Client: How does a binder grip a surface where acidic side chains sit among tyrosines and an isoleucine? That is the problem posed by a loop and its neighbouring strands on a GOLD domain-containing protein from Flavobacteriales.

The target is: MKKIFLAFLLLSFFIACDKEAGEGGTSSIEGQVWELFTYQDPFTGSWDTTFYRLDSGKDVYIIYSDDEGEIYDDKFETDYNGRYRFEFLRKGDYTIYVYADSTDINMVNYDYPIFKHITIDEGNSIVLVEDFIIEKNQ

My starting minibinder, of 71 residues, is: SLRRKLARLVRKSQKMLDAGDAEMPDLERAVMKFYKLKAEAEDPEDKAEAQREIEIVQEAEKEYAERKARQ

Folding the sequences together gives this model.
């Protein structure tokens, strides 16, 4: 009986939570995505030349929770300035991510997520996110 | 409740698959989530629903892998 009571109590905590991320609010999350390119110097073999470029047409994903393992709830394709925006958000905890490229030791290319965790504490607010920087090695 | 979690996951998964542009990590995440719910479920109907969704997403994984192999 104690196990059933404890499980029921835990469920009550989840249901009674006042803060629930998702659509239906008045706040937004905004930010920008960049690519960082590096080159291997043909004389020294070192990676020492870099430049930044706006990442336009890049998908940015949002999860309406702090759980990075959830399926995303929405996505935004960045505009020509690499900017994205998620609107009409309630107060709560959010996870946003973009994919960066990587090559594993077996020479298989794969995408890996870069996560940022965002809390919206107030209605009618705009949360400006620190830039995503996606490294591109050439 | 687990049934509500399953229904939400099914809706999110279907939205993702209908968009037609999911990446392999998103598909793998969905499969893992459905396996977790299948293991947690006590109701055989919920287990069966989770299993059907696993198979649907795994088919999308196969199609994705085939597209990448042609590039």
């Amino acid at each position: 009986m104690k196990k059933i009571f404890l499980a029921f109590l835990l469920l009550s905590f989840f249901i009674a939570c006042d803060k629930e991320a998702g659509e239906g609010g008045t706040s937004s999350i905004e930010g920008q995505v960049w690519e960082l390119f590096t080159y291997q110097d043909p004389f020294t073999g070192s990676w020492d030349t870099t430049f930044y470029r706006l990442d336009s047409g890049k998908d940015v994903y949002i999860i309406y929770s702090d759980d990075e393992g959830e399926i995303y709830d929405d996505k935004f394709e960045t505009d020509y300035n690499g900017r994205y925006r998620f609107e009409f958000l309630r107060k709560g905890d959010y996870t946003i991510y973009v994919y960066a490229d990587s090559t594993d030791i077996n020479m298989v290319n794969y995408d890996y997520p870069i996560f940022k965790h965002i809390t919206i504490d107030e209605g009618n607010s705009i949360v400006l996110v620190e830039d995503f920087i996606i490294e591109k090695n050439q | 409740s687990l049934r509500r979690k399953l229904a939400r996951l099914v809706r999110k998964s279907q939205k993702m698959l209908d968009a037609g542009d999911a990446e392999m990590p998103d598909l793998e995440r969905a499969v893992m989530k459905f396996y977790k719910l299948k293991a947690e479920a006590e109701d055989p109907e919920d287990k069966a629903e989770a299993q059907r969704e696993i198979e649907i997403v795994q088919e999308a994984e196969k199609e994705y892998a085939e597209r990448k192999a042609r590039q």

Consultant: Such a surface offers charge pairing, hydrogen bonding and nonpolar packing side by side. Two binder helices and their connecting loop face the target's loop from Asp67 to Tyr72, along with strand residues including Asp73, Tyr97 and Tyr99. All structures and binding effects here are computed, and only experiments could confirm them.

Client: What happens with alanine in place of Asp18, in the binder's first helix?

Consultant: Predicted affinity rises, and this variant becomes the template, the design on which further mutations are made. Neither residue has a steady contact with the target, so the interface does not explain the gain. Alanine's preference for helices may contribute.

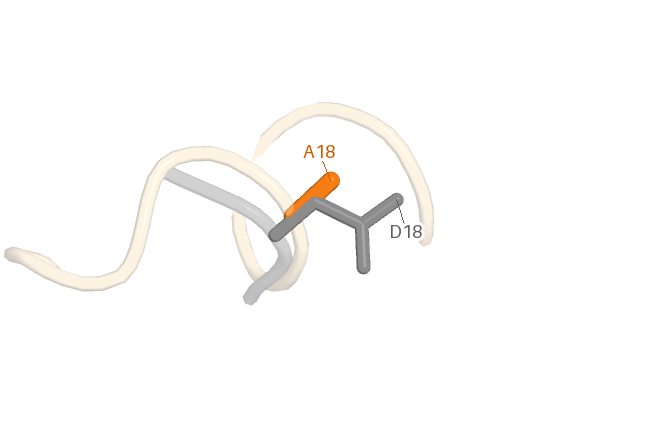
Alanine (orange) in place of Asp18 (gray), with no target residue, blue in other close-ups, near enough to draw. In every panel, a dashed line is a polar contact in that particular model; the text counts only contacts that most of the models share.

Client: And leucine in place of Lys15, on the same helix?

Consultant: Predicted affinity falls sharply, so Lys15 stays. The lysine donates a hydrogen bond to the backbone of target Asp73, which a leucine side chain cannot do. That loss is a likely cause, though the variant has no reliable bound model to inspect.

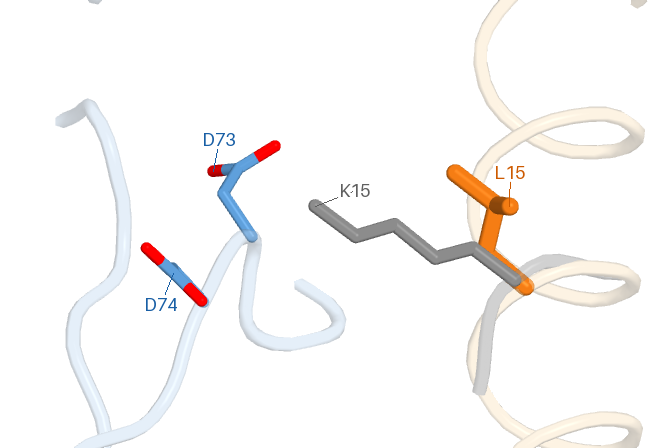
Leucine in place of Lys15, with target Asp73 and Asp74.

Client: What about isoleucine in place of Lys12, a turn earlier?

Consultant: That is predicted to diminish binding greatly, and the template is unchanged. Lys12 forms salt bridges with target Glu70 and Asp73, hydrogen-bonds to the backbone of Ile71, and lies against Ile71 and Asp73. The variant cannot be placed with confidence, presumably because a branched hydrocarbon supplies none of those polar links.

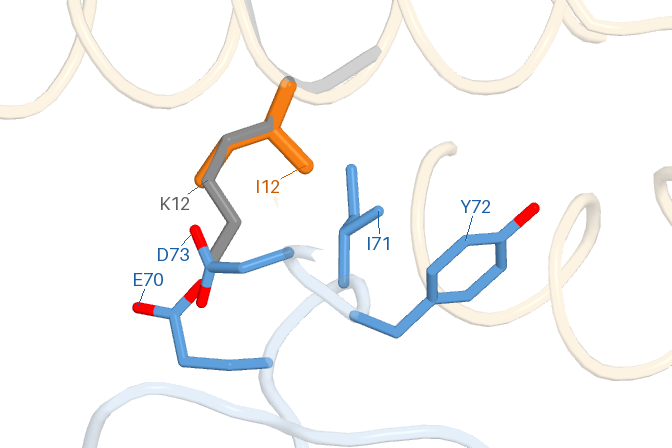
Isoleucine in place of Lys12, overlaid on the earlier pose beside target Glu70, Ile71, Tyr72 and Asp73.

Client: Suppose we combine lysine in place of Arg8, glutamine in place of Met16 and leucine in place of Asp26.

Consultant: Predicted affinity falls a long way, and none is kept. In the template, Arg8 has no steady partner and Met16 rests against target Tyr72. Asp26, on the second helix, touches Tyr72 and Tyr99 and hydrogen-bonds to Tyr97 and Tyr99. Leucine cannot accept bonds from tyrosine hydroxyls, but with three mutations and no dependable complex, the blame cannot be assigned.

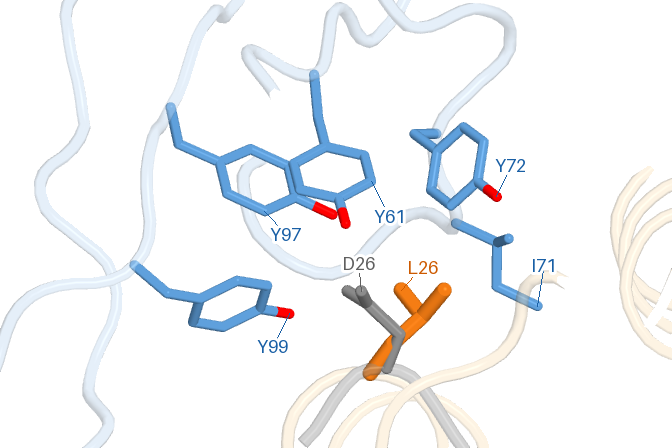
Leucine in place of Asp26, among target Tyr61, Tyr72, Tyr97 and Tyr99.

Client: How does isoleucine in place of Ser13, in the first helix, fare?

Consultant: Predicted affinity is about level, so serine stays. Serine only grazes target Ile71, whereas isoleucine packs against it, as binder Arg29 and Lys33 now do. However, Ala30 loses touch with Ile71, Arg29 loses its hydrogen bond to target Tyr97, and Lys33 its salt bridge to Asp67. The gains and losses may cancel.

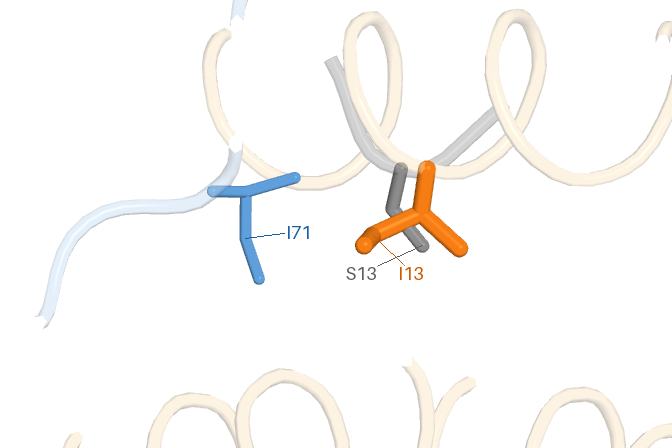
Isoleucine in place of Ser13, beside target Ile71.

Client: What does arginine in place of Lys12 do?

Consultant: It is predicted to diminish binding severely and is set aside. No trustworthy bound arrangement emerges, although the positive charge remains. Charge alone is evidently insufficient: arginine's longer side chain and broad tip may not fit where lysine meets target Glu70, Asp73 and the Ile71 backbone.

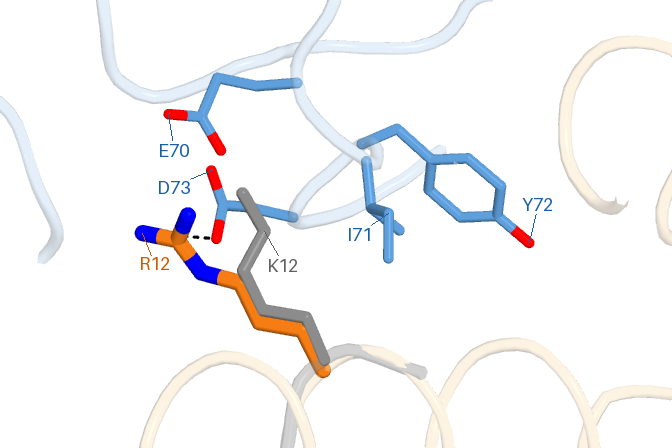
Arginine in place of Lys12, with target Glu70, Ile71, Tyr72 and Asp73.

Client: Take aspartate in place of Ala18, arginine in place of Lys33 and lysine in place of Tyr35 together.

Consultant: The combination is predicted to boost binding and becomes the template, returning position 18 to its original residue. On the second helix, Lys33 pairs with target Asp67 and Glu70. Arginine keeps the Asp67 salt bridge and the packing against Gly69 and Glu70, but trades the Glu70 bridge for a hydrogen bond to the Gly69 backbone. Positions 18 and 35 make no lasting target contact. Arg33 is thus a plausible contributor, though its effect is not isolated.

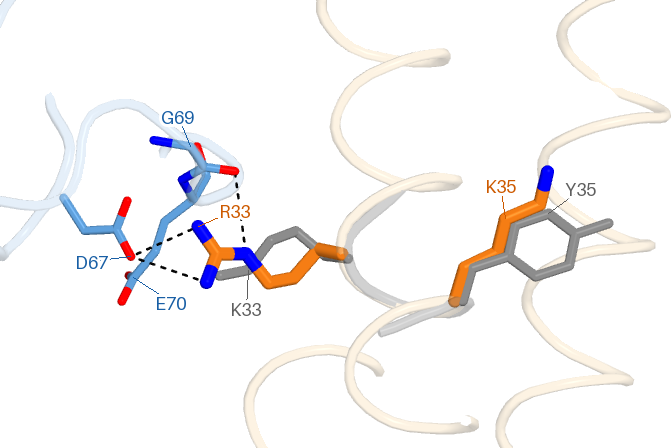
Arginine in place of Lys33 and lysine in place of Tyr35, with target Asp67, Gly69 and Glu70.

Client: What of lysine in place of Arg4, glutamate in place of Asp21 and histidine in place of Arg29?

Consultant: Predicted affinity falls steeply, and the template stands. Position 4 has no steady contact either way. In the binder's loop, Asp21's salt bridge to target Lys75 gives way to a backbone hydrogen bond. Arg29, on the second helix, bonds to target Tyr97 and the Glu68 backbone, whereas histidine bonds to Tyr99 and touches Pro113. The binder shifts, and Asp26 exchanges its bonds to Tyr97 and Tyr99 for one to Tyr61. The mutations' separate costs are unclear.

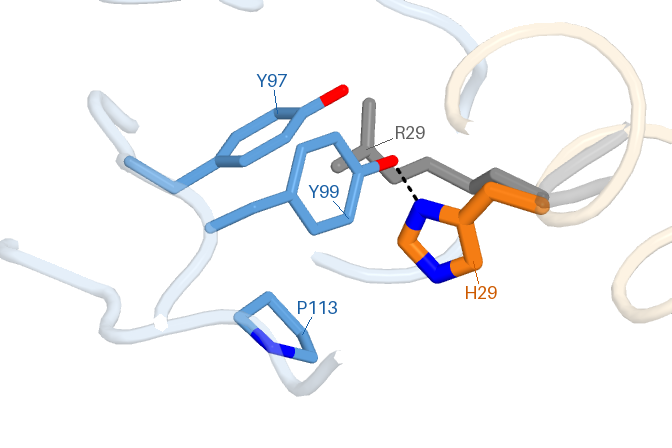
Histidine in place of Arg29, with the old binder overlaid on the new pose near target Tyr97, Tyr99 and Pro113.

Client: And asparagine in place of Arg29, alone?

Consultant: There is a large fall in predicted affinity, so Arg29 is retained. Arginine lies along target Gly69 and Glu70 and links the Glu68 backbone to Tyr97, while asparagine scarcely reaches Glu70. Spanning loop and strand seems to take length as well as hydrogen-bond donors.

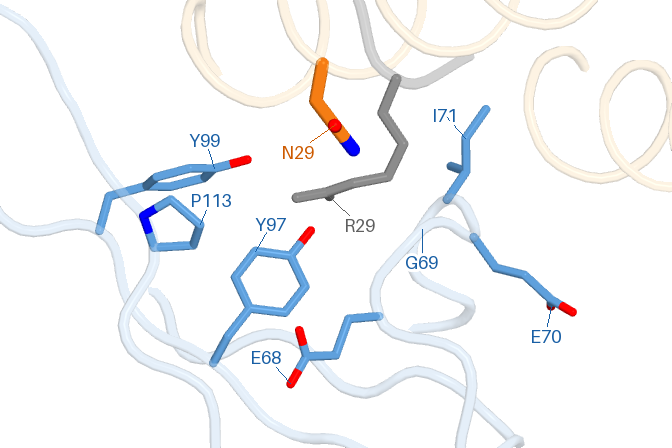
Asparagine in place of Arg29, with target residues including Glu68, Gly69, Glu70 and Tyr97.

Client: What if asparagine in place of Arg29 comes with glutamate in place of Asp26 and tyrosine in place of Ala30?

Consultant: Predicted affinity again falls far below the template's, and all three are dropped. They alter Asp26's fit among the target tyrosines, Arg29's reach and Ala30's contact with Ile71, and no credible complex results. The asparagine is very costly alone, so this says little about the other two.

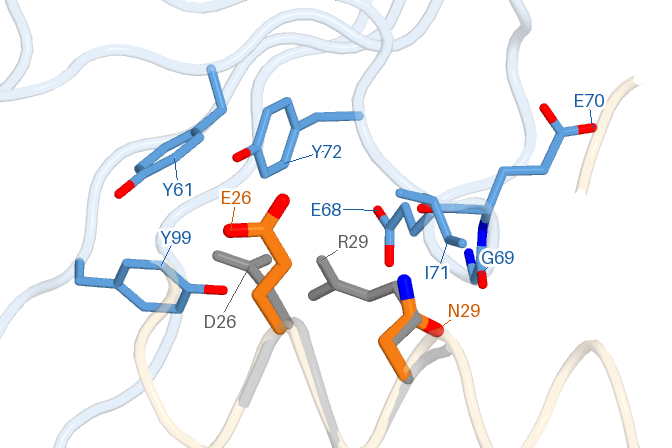
Asparagine in place of Arg29 and glutamate in place of Asp26, overlaid on the earlier pose near target Tyr61, Glu70, Tyr72 and Tyr99.

Client: How about just tryptophan in place of Ala30?

Consultant: It is predicted to diminish binding markedly, so alanine remains. Alanine sits against target Ile71, and tryptophan reaches Tyr72 as well. But binder Lys15 loses its bond to the Asp73 backbone, Arg29 leaves Gly69, and Glu23 moves from one target acid, Asp111, towards another, Asp59. The bulky ring probably pushes its neighbours out of position.

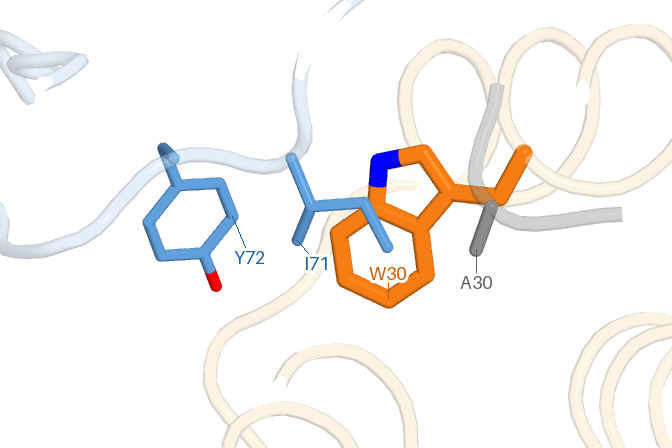
Tryptophan in place of Ala30, beside target Ile71 and Tyr72.

Client: What follows from proline in place of Asp26?

Consultant: Predicted affinity falls heavily, and the mutation is discarded. Proline cannot reproduce aspartate's hydrogen bonds to target Tyr97 and Tyr99, and its ring could reshape the start of the second helix. Both are inferences, since the variant's placement is uncertain.

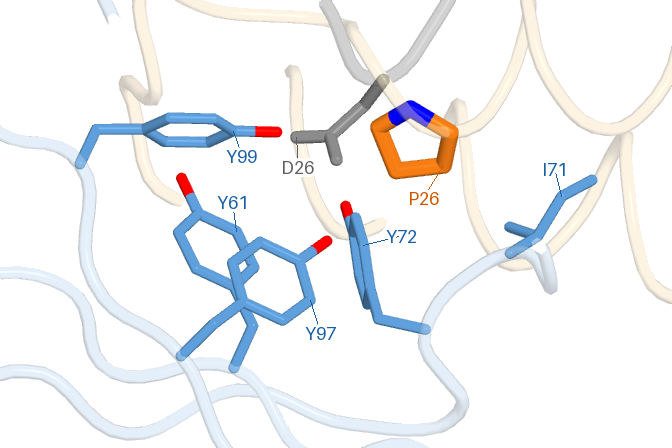
Proline in place of Asp26, overlaid on the earlier pose among target Tyr61, Tyr72, Tyr97 and Tyr99.

Client: And alanine in place of Leu9, in the first helix?

Consultant: Predicted affinity rises greatly, making this the template. Leucine presses against target Ile71, while alanine hardly meets it. Elsewhere, binder Asp21 gains a backbone hydrogen bond to target Lys75, and Glu23 is no longer near the like-charged Asp111. Asp26 now packs against and bonds to Tyr61, giving up its Tyr97 bond and Tyr99 packing. Removing bulk may let the binder settle better. The Tyr61 contact is no guarantee by itself, since the His29 variant has it too.

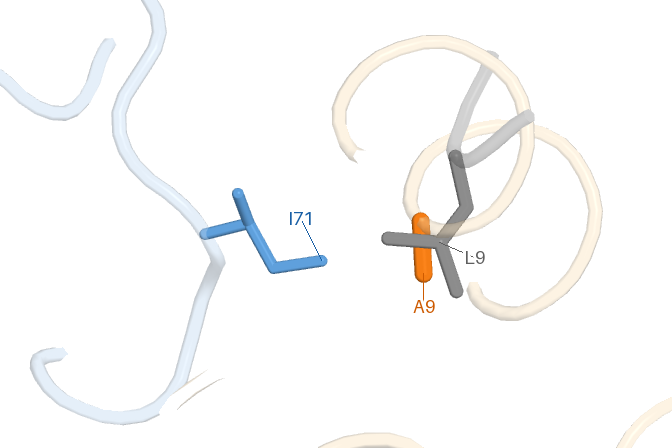
Alanine in place of Leu9, beside target Ile71.

Client: What about histidine in place of Phe34, in the second helix?

Consultant: Predicted affinity hardly moves, and Phe34 stays. Phenylalanine packs against target Ile71, which histidine only brushes, and binder Arg29 loses its packing against Tyr97. Those contacts appear to contribute little.

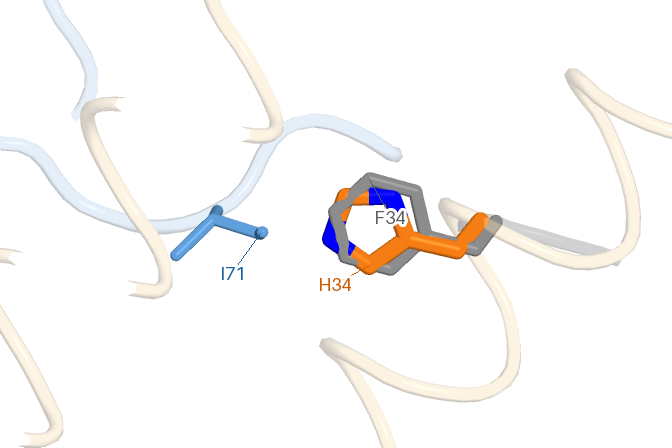
Histidine in place of Phe34, beside target Ile71.

Client: How does serine in place of Met16 turn out?

Consultant: It is predicted to diminish binding substantially, so the template keeps methionine. The long nonpolar side chain lies against target Tyr72. Serine touches Ile71 instead, and binder Lys15 loses its bond to the Asp73 backbone. Methionine may both cover the ring and hold this end of the helix in position.

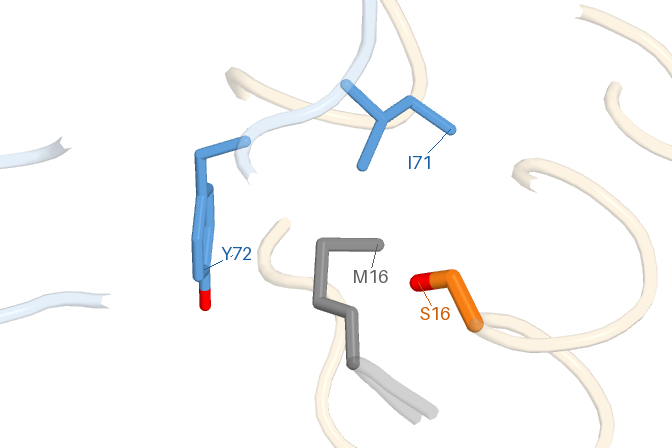
Serine in place of Met16, with target Ile71 and Tyr72.

Client: And histidine in place of Lys12?

Consultant: Predicted affinity is essentially unchanged, and lysine stays. Histidine lacks the salt bridges, but preserves the packing and the bond to the target's Ile71 backbone, and hydrogen-bonds to Asp73. Binder Arg8 also gains a salt bridge to Asp73, contact with Glu70 and a bond to the Tyr64 backbone, which may compensate. Fit and hydrogen bonding seem to matter more than charge here, although the isoleucine and arginine variants come from an earlier template.

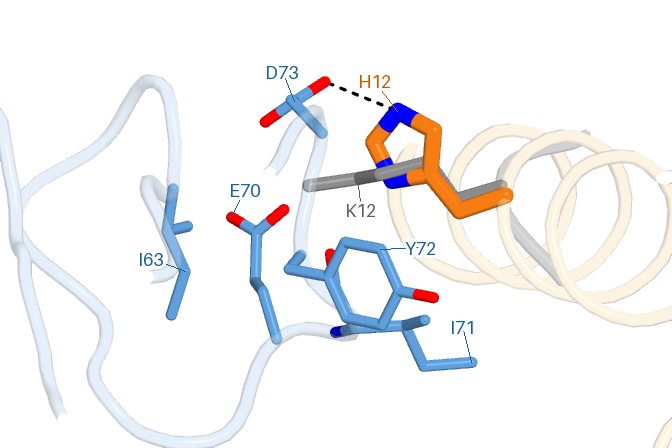
Histidine in place of Lys12, with target residues including Glu70, Ile71 and Asp73.

Client: What does tyrosine in place of Arg33 do?

Consultant: It leaves predicted affinity about where it is and is not adopted. Tyrosine lies along target Gly69, Glu70 and Ile71 as arginine does. The salt bridge to Asp67 passes to binder Lys36, perhaps covering the loss.

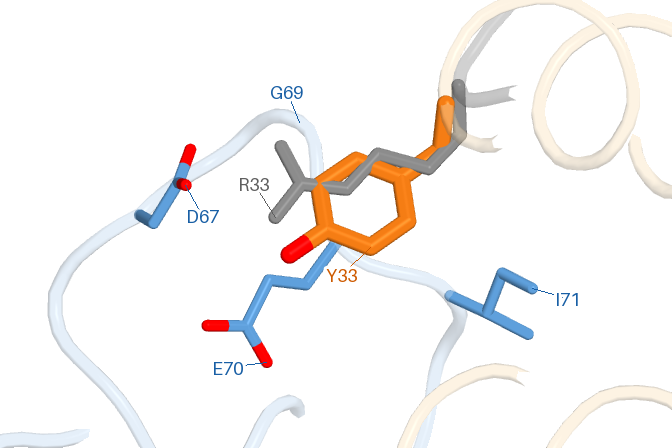
Tyrosine in place of Arg33, with target Asp67, Gly69, Glu70 and Ile71.

Client: What about asparagine in place of Ser13?

Consultant: Predicted affinity holds steady, so the template does too. Asparagine makes fuller contact with target Ile71 than serine does, with no evident benefit.

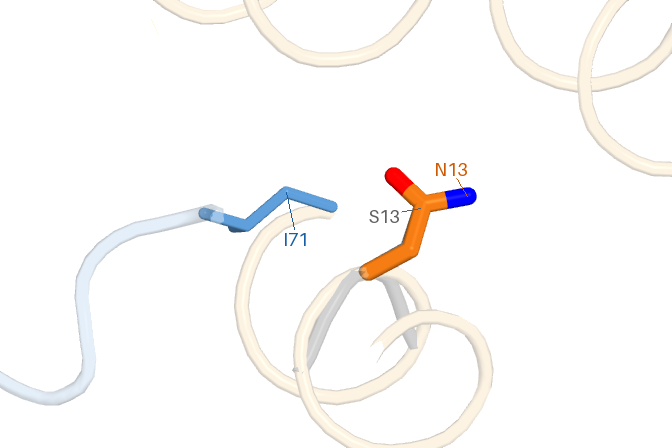
Asparagine in place of Ser13, beside target Ile71.

Client: And isoleucine in place of Ser13, now that the template has Ala9?

Consultant: Predicted affinity is again much the same, and serine remains. Here isoleucine, like serine, only skims target Ile71. The position appears to tolerate polar and nonpolar residues alike.

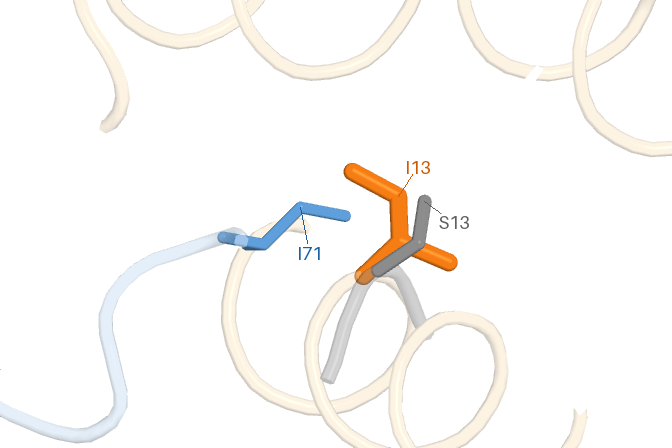
Isoleucine in place of Ser13, shown with target Ile71.

Client: Which design comes out best overall?

Consultant: The one with alanine in place of Leu9, arginine in place of Lys33 and lysine in place of Tyr35. Its predicted affinity is far above the starting design's, and its interface is modelled with confidence.

Its sequence is: SLRRKLARAVRKSQKMLDAGDAEMPDLERAVMRFKKLKAEAEDPEDKAEAQREIEIVQEAEKEYAERKARQ

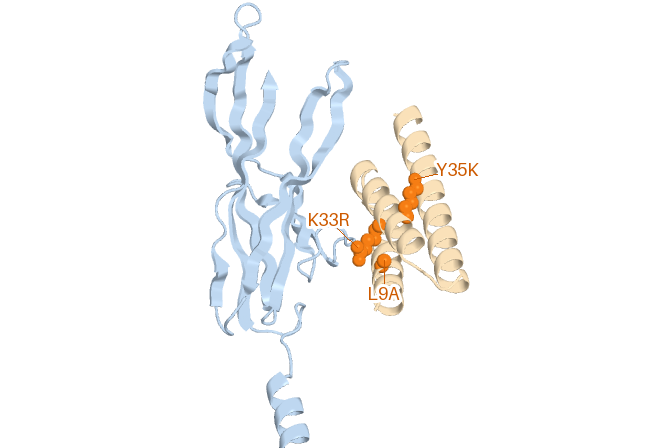
The final complex, with the target pale blue, the binder pale orange and side chains that differ from the start as orange spheres.

Client: So what does this target want from a binder?

Consultant: The predictions favor hydrogen-bond donors that reach the target's backbone in and beside its acidic loop. On the binder, that means lysine or histidine at 12 for target Ile71 and Asp73, Lys15 for the Asp73 backbone, and a long Arg29 joining the loop to Tyr97. They also favor nonpolar Met16 against target Tyr72, and Asp26 accepting hydrogen bonds from Tyr61 and Tyr99. Binder Asp21 pairs with target Lys75, and position 33 can be arginine or tyrosine, with Arg33 or Lys36 meeting Asp67.

Around target Ile71, they favor small side chains at binder positions 9 and 30, while 13 and 34 are more forgiving. They argue against shortening 16 or 29, putting nonpolar residues at 12, 15 or 26, and assuming that arginine can stand in for Lys12. Extra packing is best avoided where it displaces the surrounding hydrogen bonds.